Interviewer: The target is the small ribosomal subunit protein bS20 from Nitrospirota, with this sequence: MVTKRTTVKKRSRSVLKRIRQNEKRRLRNQAWRTRIKTVVKKVEELIVKNDKESVKTALNEAIKVINRAASKGIIHKNAASRKISKLMRKLATVN

The binder is a nanobody, numbered sequentially along its chain, and it starts as: EVQLVESGGGLVEAGGSLRLSCVASGLTGRALYMAWFRQVPGQEREFVSHILVKFGSTYYADSVKGRFTISRDNAKNAMYLQMNELKPDDTAVYYCAAVYEYRTSSGGTSIDFFWGQGTQVTVSS

Predicted structure:
Amino acid sequence: MVTKRTTVKKRSRSVLKRIRQNEKRRLRNQAWRTRIKTVVKKVEELIVKNDKESVKTALNEAIKVINRAASKGIIHKNAASRKISKLMRKLATVN
Amino acid sequence: EVQLVESGGGLVEAGGSLRLSCVASGLTGRALYMAWFRQVPGQEREFVSHILVKFGSTYYADSVKGRFTISRDNAKNAMYLQMNELKPDDTAVYYCAAVYEYRTSSGGTSIDFFWGQGTQVTVSS
Repeated sequence: MVTKRTTVKKRSRSVLKRIRQNEKRRLRNQAWRTRIKTVVKKVEELIVKNDKESVKTALNEAIKVINRAASKGIIHKNAASRKISKLMRKLATVN
Repeated sequence: EVQLVESGGGLVEAGGSLRLSCVASGLTGRALYMAWFRQVPGQEREFVSHILVKFGSTYYADSVKGRFTISRDNAKNAMYLQMNELKPDDTAVYYCAAVYEYRTSSGGTSIDFFWGQGTQVTVSS
């Protein structure tokens, strides 16, 4: 056993960097999930109002947001597909 | 204007196979999403399968997974649904749906929704 001169040190710069990067990733992922909910809710509200032209614009935005979230790994591509299919099914029920 | 035309429906015995086609005409814009839906009279339209064109990803309703295969031919603006191991419960009118993206004169983008008129699939016991 070597002579113990070990002192307790504060966390290293690499540990603090990992903590900060993990928090940044968590906040980014949360923001994307909130944006997905917002664009989906907008489409659903416009379907209820039977505003066919506004639905087109809202659906375009929702599809783009959902697809971008999938490409960034925020949601799996299968989850993106299910979300888009739900919107399309709701649209089909009112036509 | 894009029009979607389904074909390939018909009468088939249970356990048989059919291949549906959906061909888009009108040749403007590009597809973002193409899908198959089906409808039994008196019921809501049911999602069957789709392709997210940008990622090439496919998805299937649980009731058809493993039996149906969706594919797309970009050069022909065509989508296909290979339906194997057909069951009487698969009897429905099958609709093609698509979302296309177009450039506007102002340099932005717009989308349009298109539905086909349907093709009948009847599966006998």

Where do they meet?

Designer: On a helical surface of the target, roughly from Lys56 to Asn95, where hydrophobic residues such as Ile84, Met88 and Leu91 lie among polar and basic ones. The nanobody contributes all three CDR loops and some framework. Every structure and outcome here is a model prediction, so experiments might show different effects on binding.

Interviewer: With the starting design as our template, what does Ser57Phe/Phe113Asp do?

Designer: It is predicted to bind far worse, with no reliable pose. In the template, Ser57 in CDR2 touches target Lys77, and Phe113 in CDR3 rests against target Met88 and Leu91. Putting a charge on that hydrophobic patch is probably costly, though the added bulk at 57 could also matter.

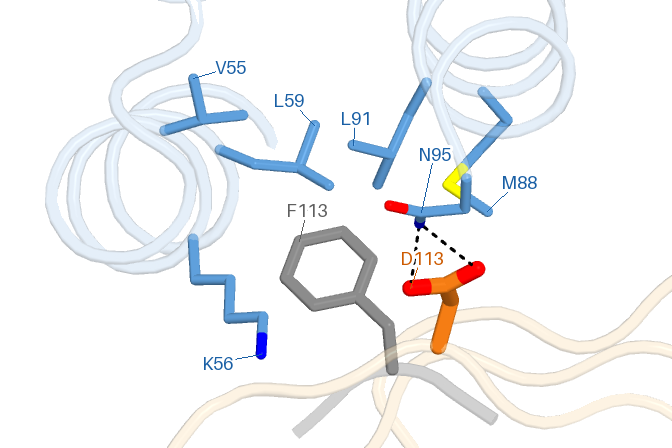
Phe113Asp near target Met88 and Leu91, with the old side chain gray, the new one orange and target residues blue. These views use one predicted model apiece and draw its polar contacts as dashes; some don't hold up in repeat predictions, and the text doesn't count them.

Interviewer: And Phe113Trp alone?

Designer: Predicted affinity is about the same, so the template stays. The larger ring keeps target Met88, gives up Leu91 and reaches Lys56, Leu59 and Asn60, while the binder's Ile111 loses target Lys56. This looks like an even trade, suggesting that another aromatic ring is acceptable here.

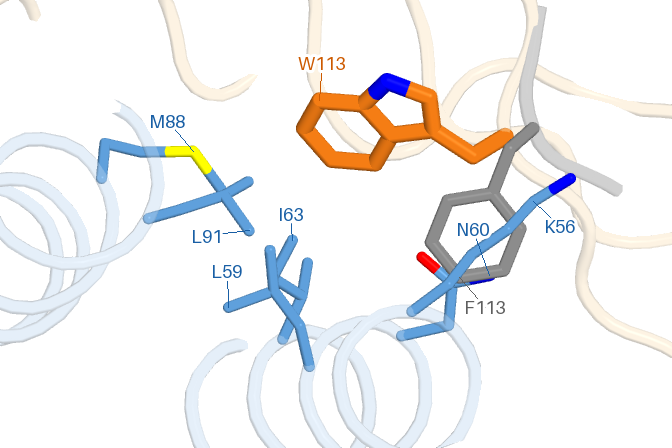
Phe113Trp among target Lys56, Leu59, Asn60, Met88 and Leu91, with the old binder laid onto the new pose.

Interviewer: What about Thr109Asp/Phe113Ile, both in CDR3?

Designer: The predicted effect is negative, and the mutant cannot be placed with confidence. Thr109 donates or accepts hydrogen bonds through its hydroxyl, and in the template it bonds to target Lys64. Aspartate changes that chemistry, while isoleucine offers less surface than phenylalanine to target Met88 and Leu91. Either could be responsible.

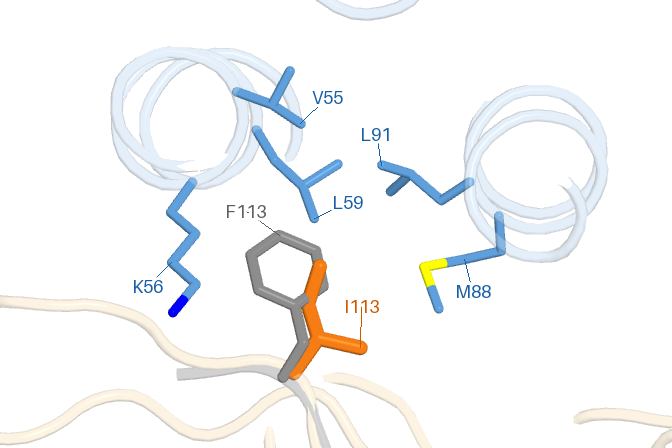
Phe113Ile near target Leu59, Met88 and Leu91.

Interviewer: How does Tyr59Phe in CDR2 fare?

Designer: The computed effect is neutral, and the template is unchanged. Both rings lie against target Ser81 and Arg82, so the hydroxyl seems to add little in this design.

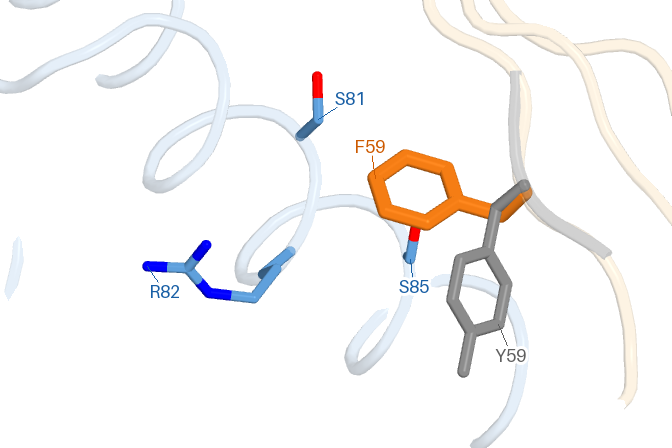
Tyr59Phe beside target Ser81, Arg82 and Ser85, with the old binder laid onto the new pose.

Interviewer: And Ser110Tyr in CDR3?

Designer: Predicted affinity is much higher, and this becomes the template. Ser110 has no lasting target contact, and tyrosine only grazes target Asn60, which hardly explains the gain. Elsewhere, the binder's Thr109 backbone gains a hydrogen bond to target Asn60, Ser57 to target Ser81, and Tyr59 to the backbone of target Arg82, although His50 loses its bond to target Ser81. The ring may help indirectly, by settling the loop.

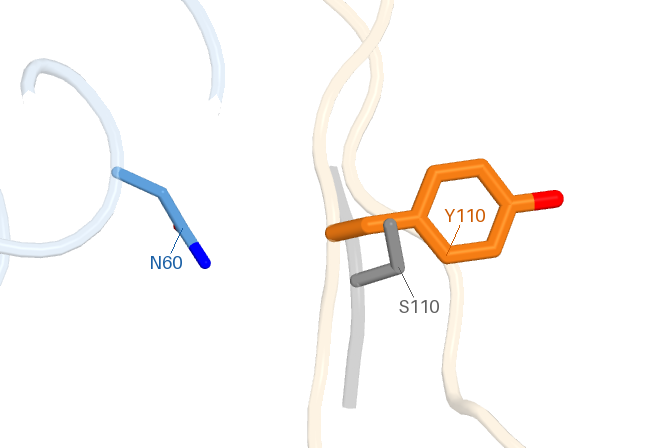
Ser110Tyr beside target Asn60.

Interviewer: What happens with Leu52Met in CDR2?

Designer: It is computed to be strongly unfavorable. Methionine touches target Ser81 and Ile84 just as leucine does, so the local contacts don't explain it. However, Tyr59's hydrogen bond to target Arg82 disappears, as do Thr109's to target Asn60 and Lys64. Leucine's branched shape may seat the binder better than a flexible chain does.

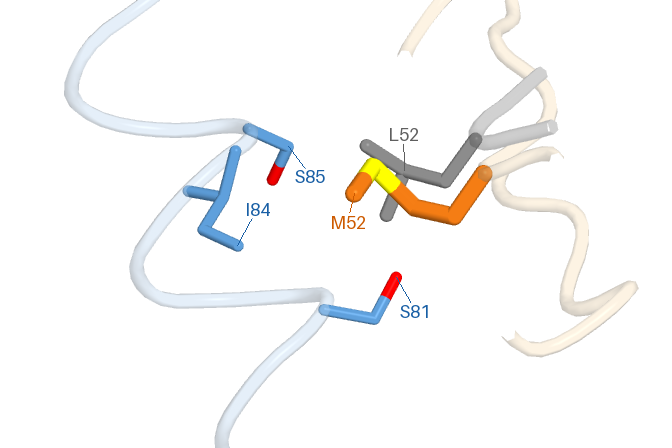
Leu52Met with target Ser81, Ile84 and Ser85.

Interviewer: And Glu101Asp in CDR3?

Designer: That mutant is predicted to bind much worse. Glu101, salt-bridged to target Lys64 in the starting design, only brushes Asn60 and Lys64 in the current template. Aspartate keeps the charge but, one carbon shorter, makes no stable contact, and Thr109 loses its hydrogen bonds to both target residues. Reach appears to matter here.

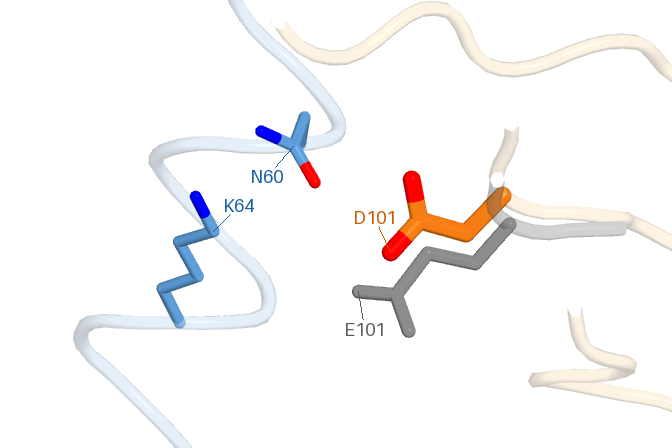
Glu101Asp near target Asn60 and Lys64.

Interviewer: What does Tyr33Leu/Phe113Val give?

Designer: Far lower predicted affinity, and no dependable pose. In the template, Tyr33 in CDR1 covers target Ile63, Ile84 and Met88, while Phe113 covers target Met88, Leu91 and Ala92. Both replacements are hydrophobic but smaller, so they may leave this surface poorly covered. Their separate effects are unknown.

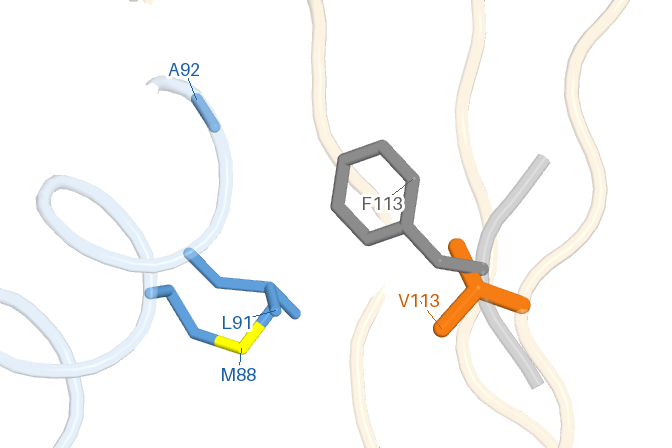
Phe113Val near target Met88, Leu91 and Ala92.

Interviewer: How about Ile111Phe in CDR3?

Designer: The predicted effect is strongly negative. Ile111 fits against target Lys56, Leu59 and Asn60. Phenylalanine leaves the first two for Ile63 and Lys64, and although its backbone hydrogen-bonds to target Asn60, the whole binder shifts. The spot seems to suit isoleucine's particular shape.

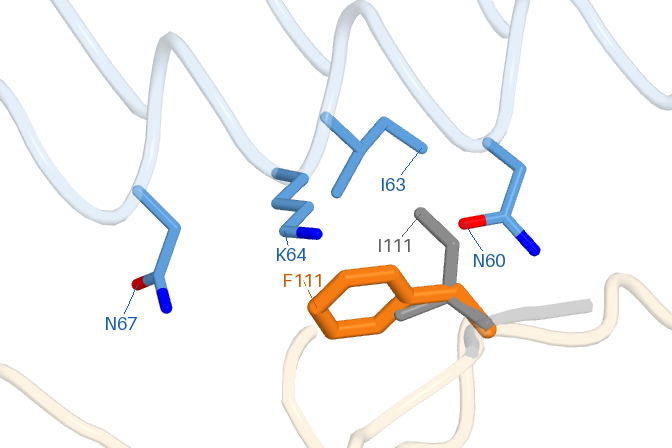
Ile111Phe among target Asn60, Ile63 and Lys64, with the old binder laid onto the new pose.

Interviewer: And Leu52Gly/Ile111Leu?

Designer: This pair is computed to be very unfavorable. Glycine has no side chain to meet target Ser81 and Ile84. Leu111 keeps target Asn60 but trades Lys56 and Leu59 for Ile63, as though moving the branch redirects the side chain. Both mutations give up packing, so neither can be singled out.

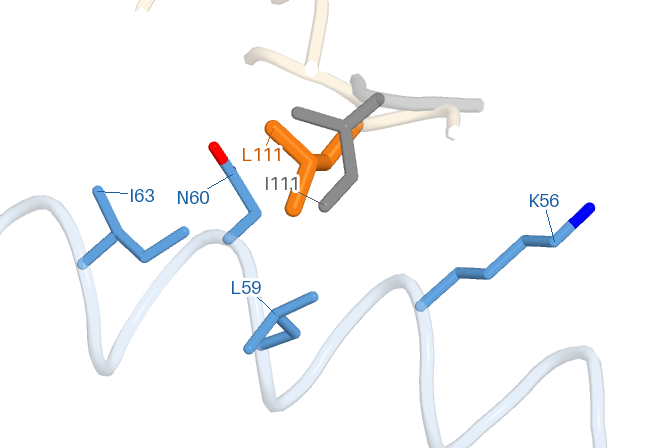
Ile111Leu with target Lys56, Leu59, Asn60 and Ile63.

Interviewer: What about Glu101Gln?

Designer: Predicted affinity is higher, and the mutation is carried forward into the template. Where glutamate only skims target Asn60 and Lys64, glutamine forms a hydrogen bond with Asn60. It has the same reach, and its amide can donate as well as accept. Taken with the aspartate mutant, this suggests length and hydrogen bonding matter more than negative charge.

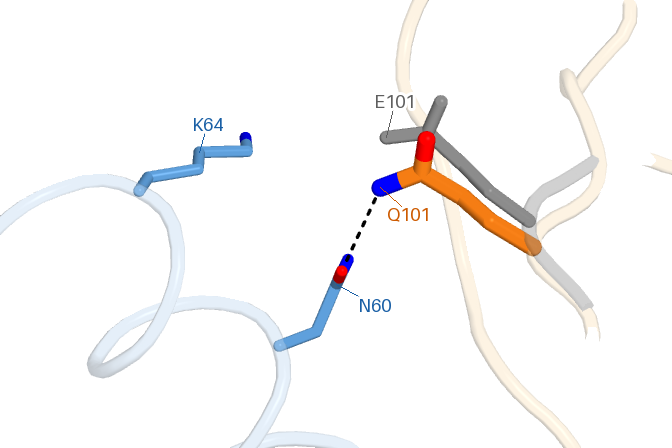
Glu101Gln near target Asn60 and Lys64.

Interviewer: How does His50Trp/Leu52Asn in CDR2 compare?

Designer: It is predicted to bind far worse. In this template, His50 hydrogen-bonds to target Ser85 and touches Arg89, whereas tryptophan meets Met88 instead. Asn52 loses leucine's hold on target Ser81, Ile84 and Ser85. The pose moves, and Gln101's bond to target Asn60 breaks. Added bulk at 50 and lost hydrophobic contact at 52 could both contribute.

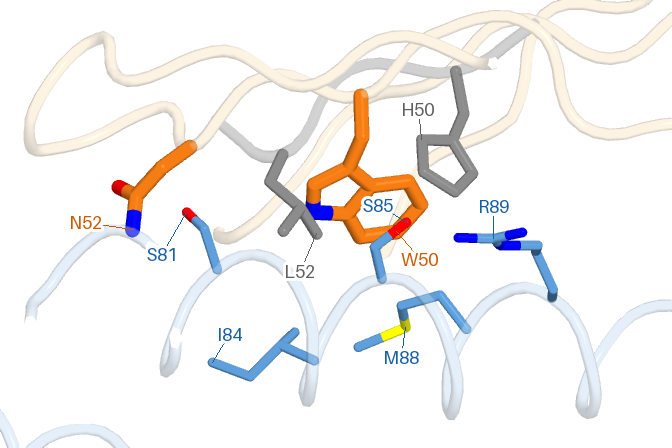
His50Trp/Leu52Asn with target Ser81, Ile84, Ser85, Met88 and Arg89.

Interviewer: And Ile111Leu/Phe113Gln?

Designer: Predicted affinity is much lower. Leu111 again lets go of target Lys56 and Leu59. Phe113 lies along target Leu91, Ala92 and Asn95 in this template, but glutamine turns toward Lys56 and Asn60. Both new residues hydrogen-bond to target Asn60, Leu111 through its backbone, while Gln101 loses that partner and the binder repositions. The new bonds apparently cannot replace the lost packing.

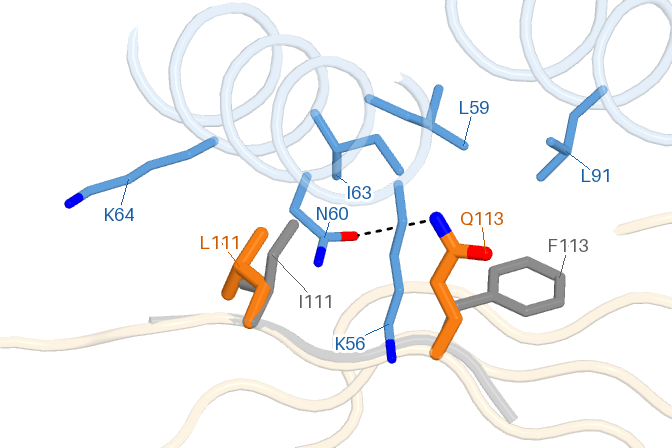
Ile111Leu/Phe113Gln near target Lys56, Leu59, Asn60 and Leu91, with the old binder laid onto the new pose.

Interviewer: What comes of Tyr33Glu/Phe55Ile?

Designer: The predicted effect is strongly negative, and the binder's placement is uncertain. In the template, Tyr33 contacts target Met88, and Phe55 in CDR2 spreads over target Lys77, Ala80, Ser81 and Ile84. A carboxylate is probably a poor partner for methionine, and isoleucine may be too small to replace the ring.

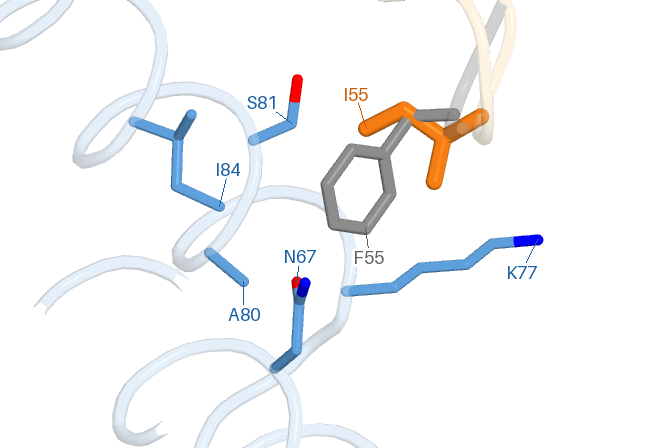
Phe55Ile near target Lys77, Ala80, Ser81 and Ile84, with the mutant laid onto the earlier design's pose.

Interviewer: And Tyr33Trp/Phe55Tyr?

Designer: It is predicted to bind better and becomes the template. Trp33 keeps target Met88 and extends to Arg89, while neighboring Leu32 also reaches the methionine. Tyr55 retains target Lys77, Ala80 and Ser81, gives up Ile84 and adds a hydrogen bond to Asn67. A broader ring and an added hydroxyl are both plausible benefits, but the credit belongs to the pair.

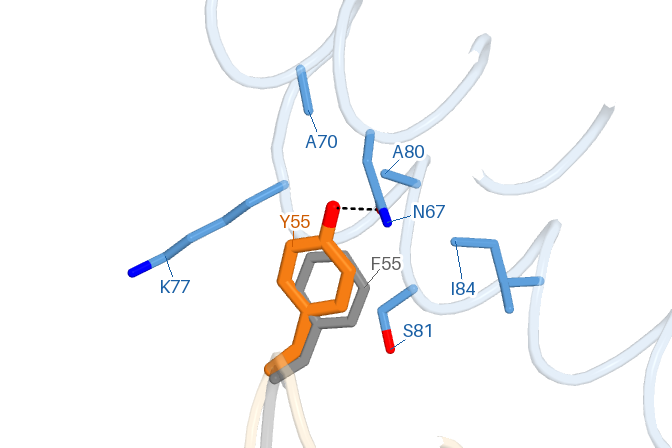
Phe55Tyr with target Asn67, Lys77, Ala80, Ser81 and Ile84.

Interviewer: What does Leu52Gly/Thr109Val do?

Designer: It is computed to be highly unfavorable. Glycine again abandons target Ser81 and Ile84. Thr109 has two ways to hydrogen-bond with target Asn60, backbone and side chain, and uses both here; valine, similar in size but without a hydroxyl, merely touches it. Tyr55's bond to target Asn67 also goes. With both positions changed, valine's own cost is unclear.

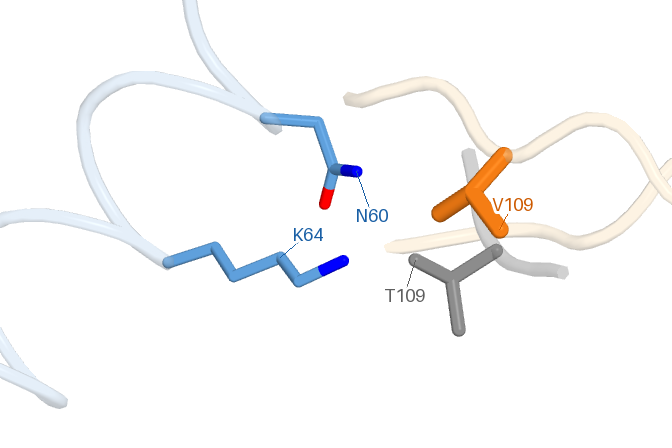
Thr109Val near target Asn60 and Lys64.

Interviewer: How about Tyr55Phe/Tyr110Thr?

Designer: Predicted affinity is lower. Phe55 keeps the contacts with target Lys77, Ala80 and Ser81 but cannot hydrogen-bond to Asn67. Thr110, like tyrosine, only skims the target around Asn60. The loss could come from the missing hydroxyl at 55, from removing indirect support at 110, or from both.

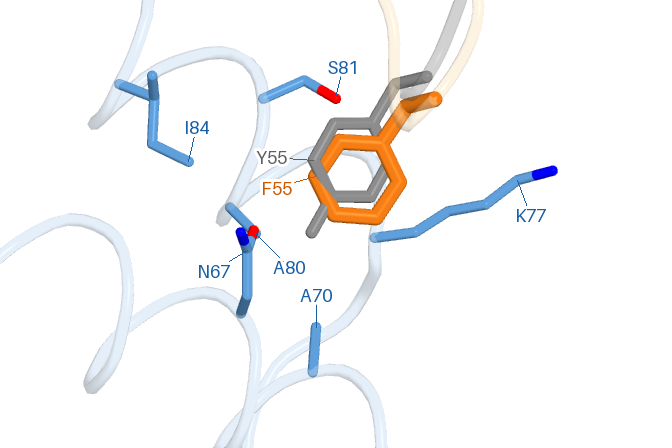
Tyr55Phe with target Asn67, Lys77, Ala80 and Ser81.

Interviewer: And Tyr55Ile/Asp112Met?

Designer: That mutant is predicted to bind far worse. Ile55 only grazes target Ser81, losing both the ring's broad contact and the bond to Asn67. In CDR3, Asp112 forms a salt bridge with target Lys56, which uncharged methionine cannot reproduce. Either loss could account for the result.

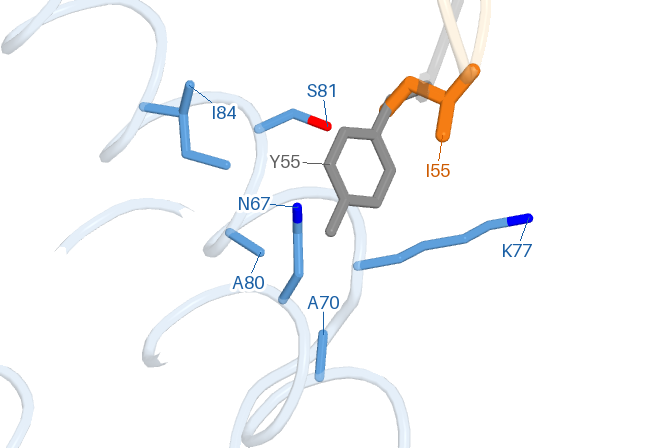
Tyr55Ile near target Asn67, Lys77, Ala80 and Ser81.

Interviewer: Which design comes out best overall?

Designer: The one carrying Tyr33Trp/Phe55Tyr/Glu101Gln/Ser110Tyr. It is predicted to bind far better than the start, and its interface is modelled with confidence. Its sequence is: EVQLVESGGGLVEAGGSLRLSCVASGLTGRALWMAWFRQVPGQEREFVSHILVKYGSTYYADSVKGRFTISRDNAKNAMYLQMNELKPDDTAVYYCAAVYQYRTSSGGTYIDFFWGQGTQVTVSS

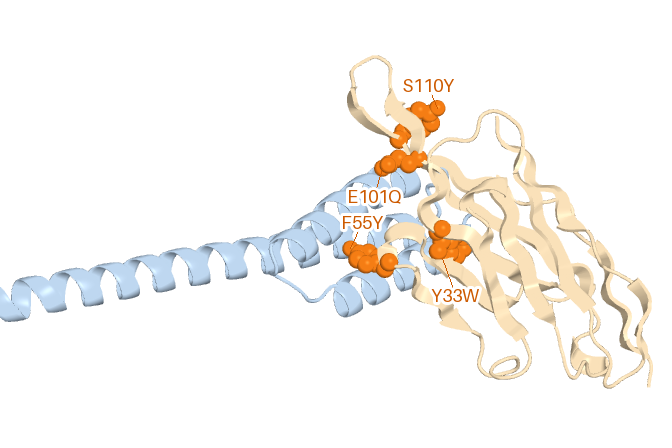
The final complex, with the target pale blue, the binder pale orange and side chains that differ from the start as orange spheres.

Interviewer: So what does this target want from a binder?

Designer: The predictions favor aromatic cover over its hydrophobic surface, with Trp33 against target Met88 and Arg89, and Phe113 against target Leu91 and Ala92. They favor closely fitted branched side chains too: Leu52 at target Ser81 and Ile84, and Ile111 at target Lys56 and Leu59.

Around that packing, the preferred design supplies polar partners: Gln101 and Thr109 for target Asn60, Tyr55 for target Asn67, Ser57 and Tyr59 for target Ser81, and Asp112 for target Lys56. Tyrosine at 110 is favored despite making little direct contact.

The predictions argue against shortening the side chain at 101, or assuming any hydrophobic residue will do at 52 and 111. They also discourage non-aromatic residues at 33, 55 and 113, and giving up Thr109 or Asp112, although that evidence comes only from paired mutations.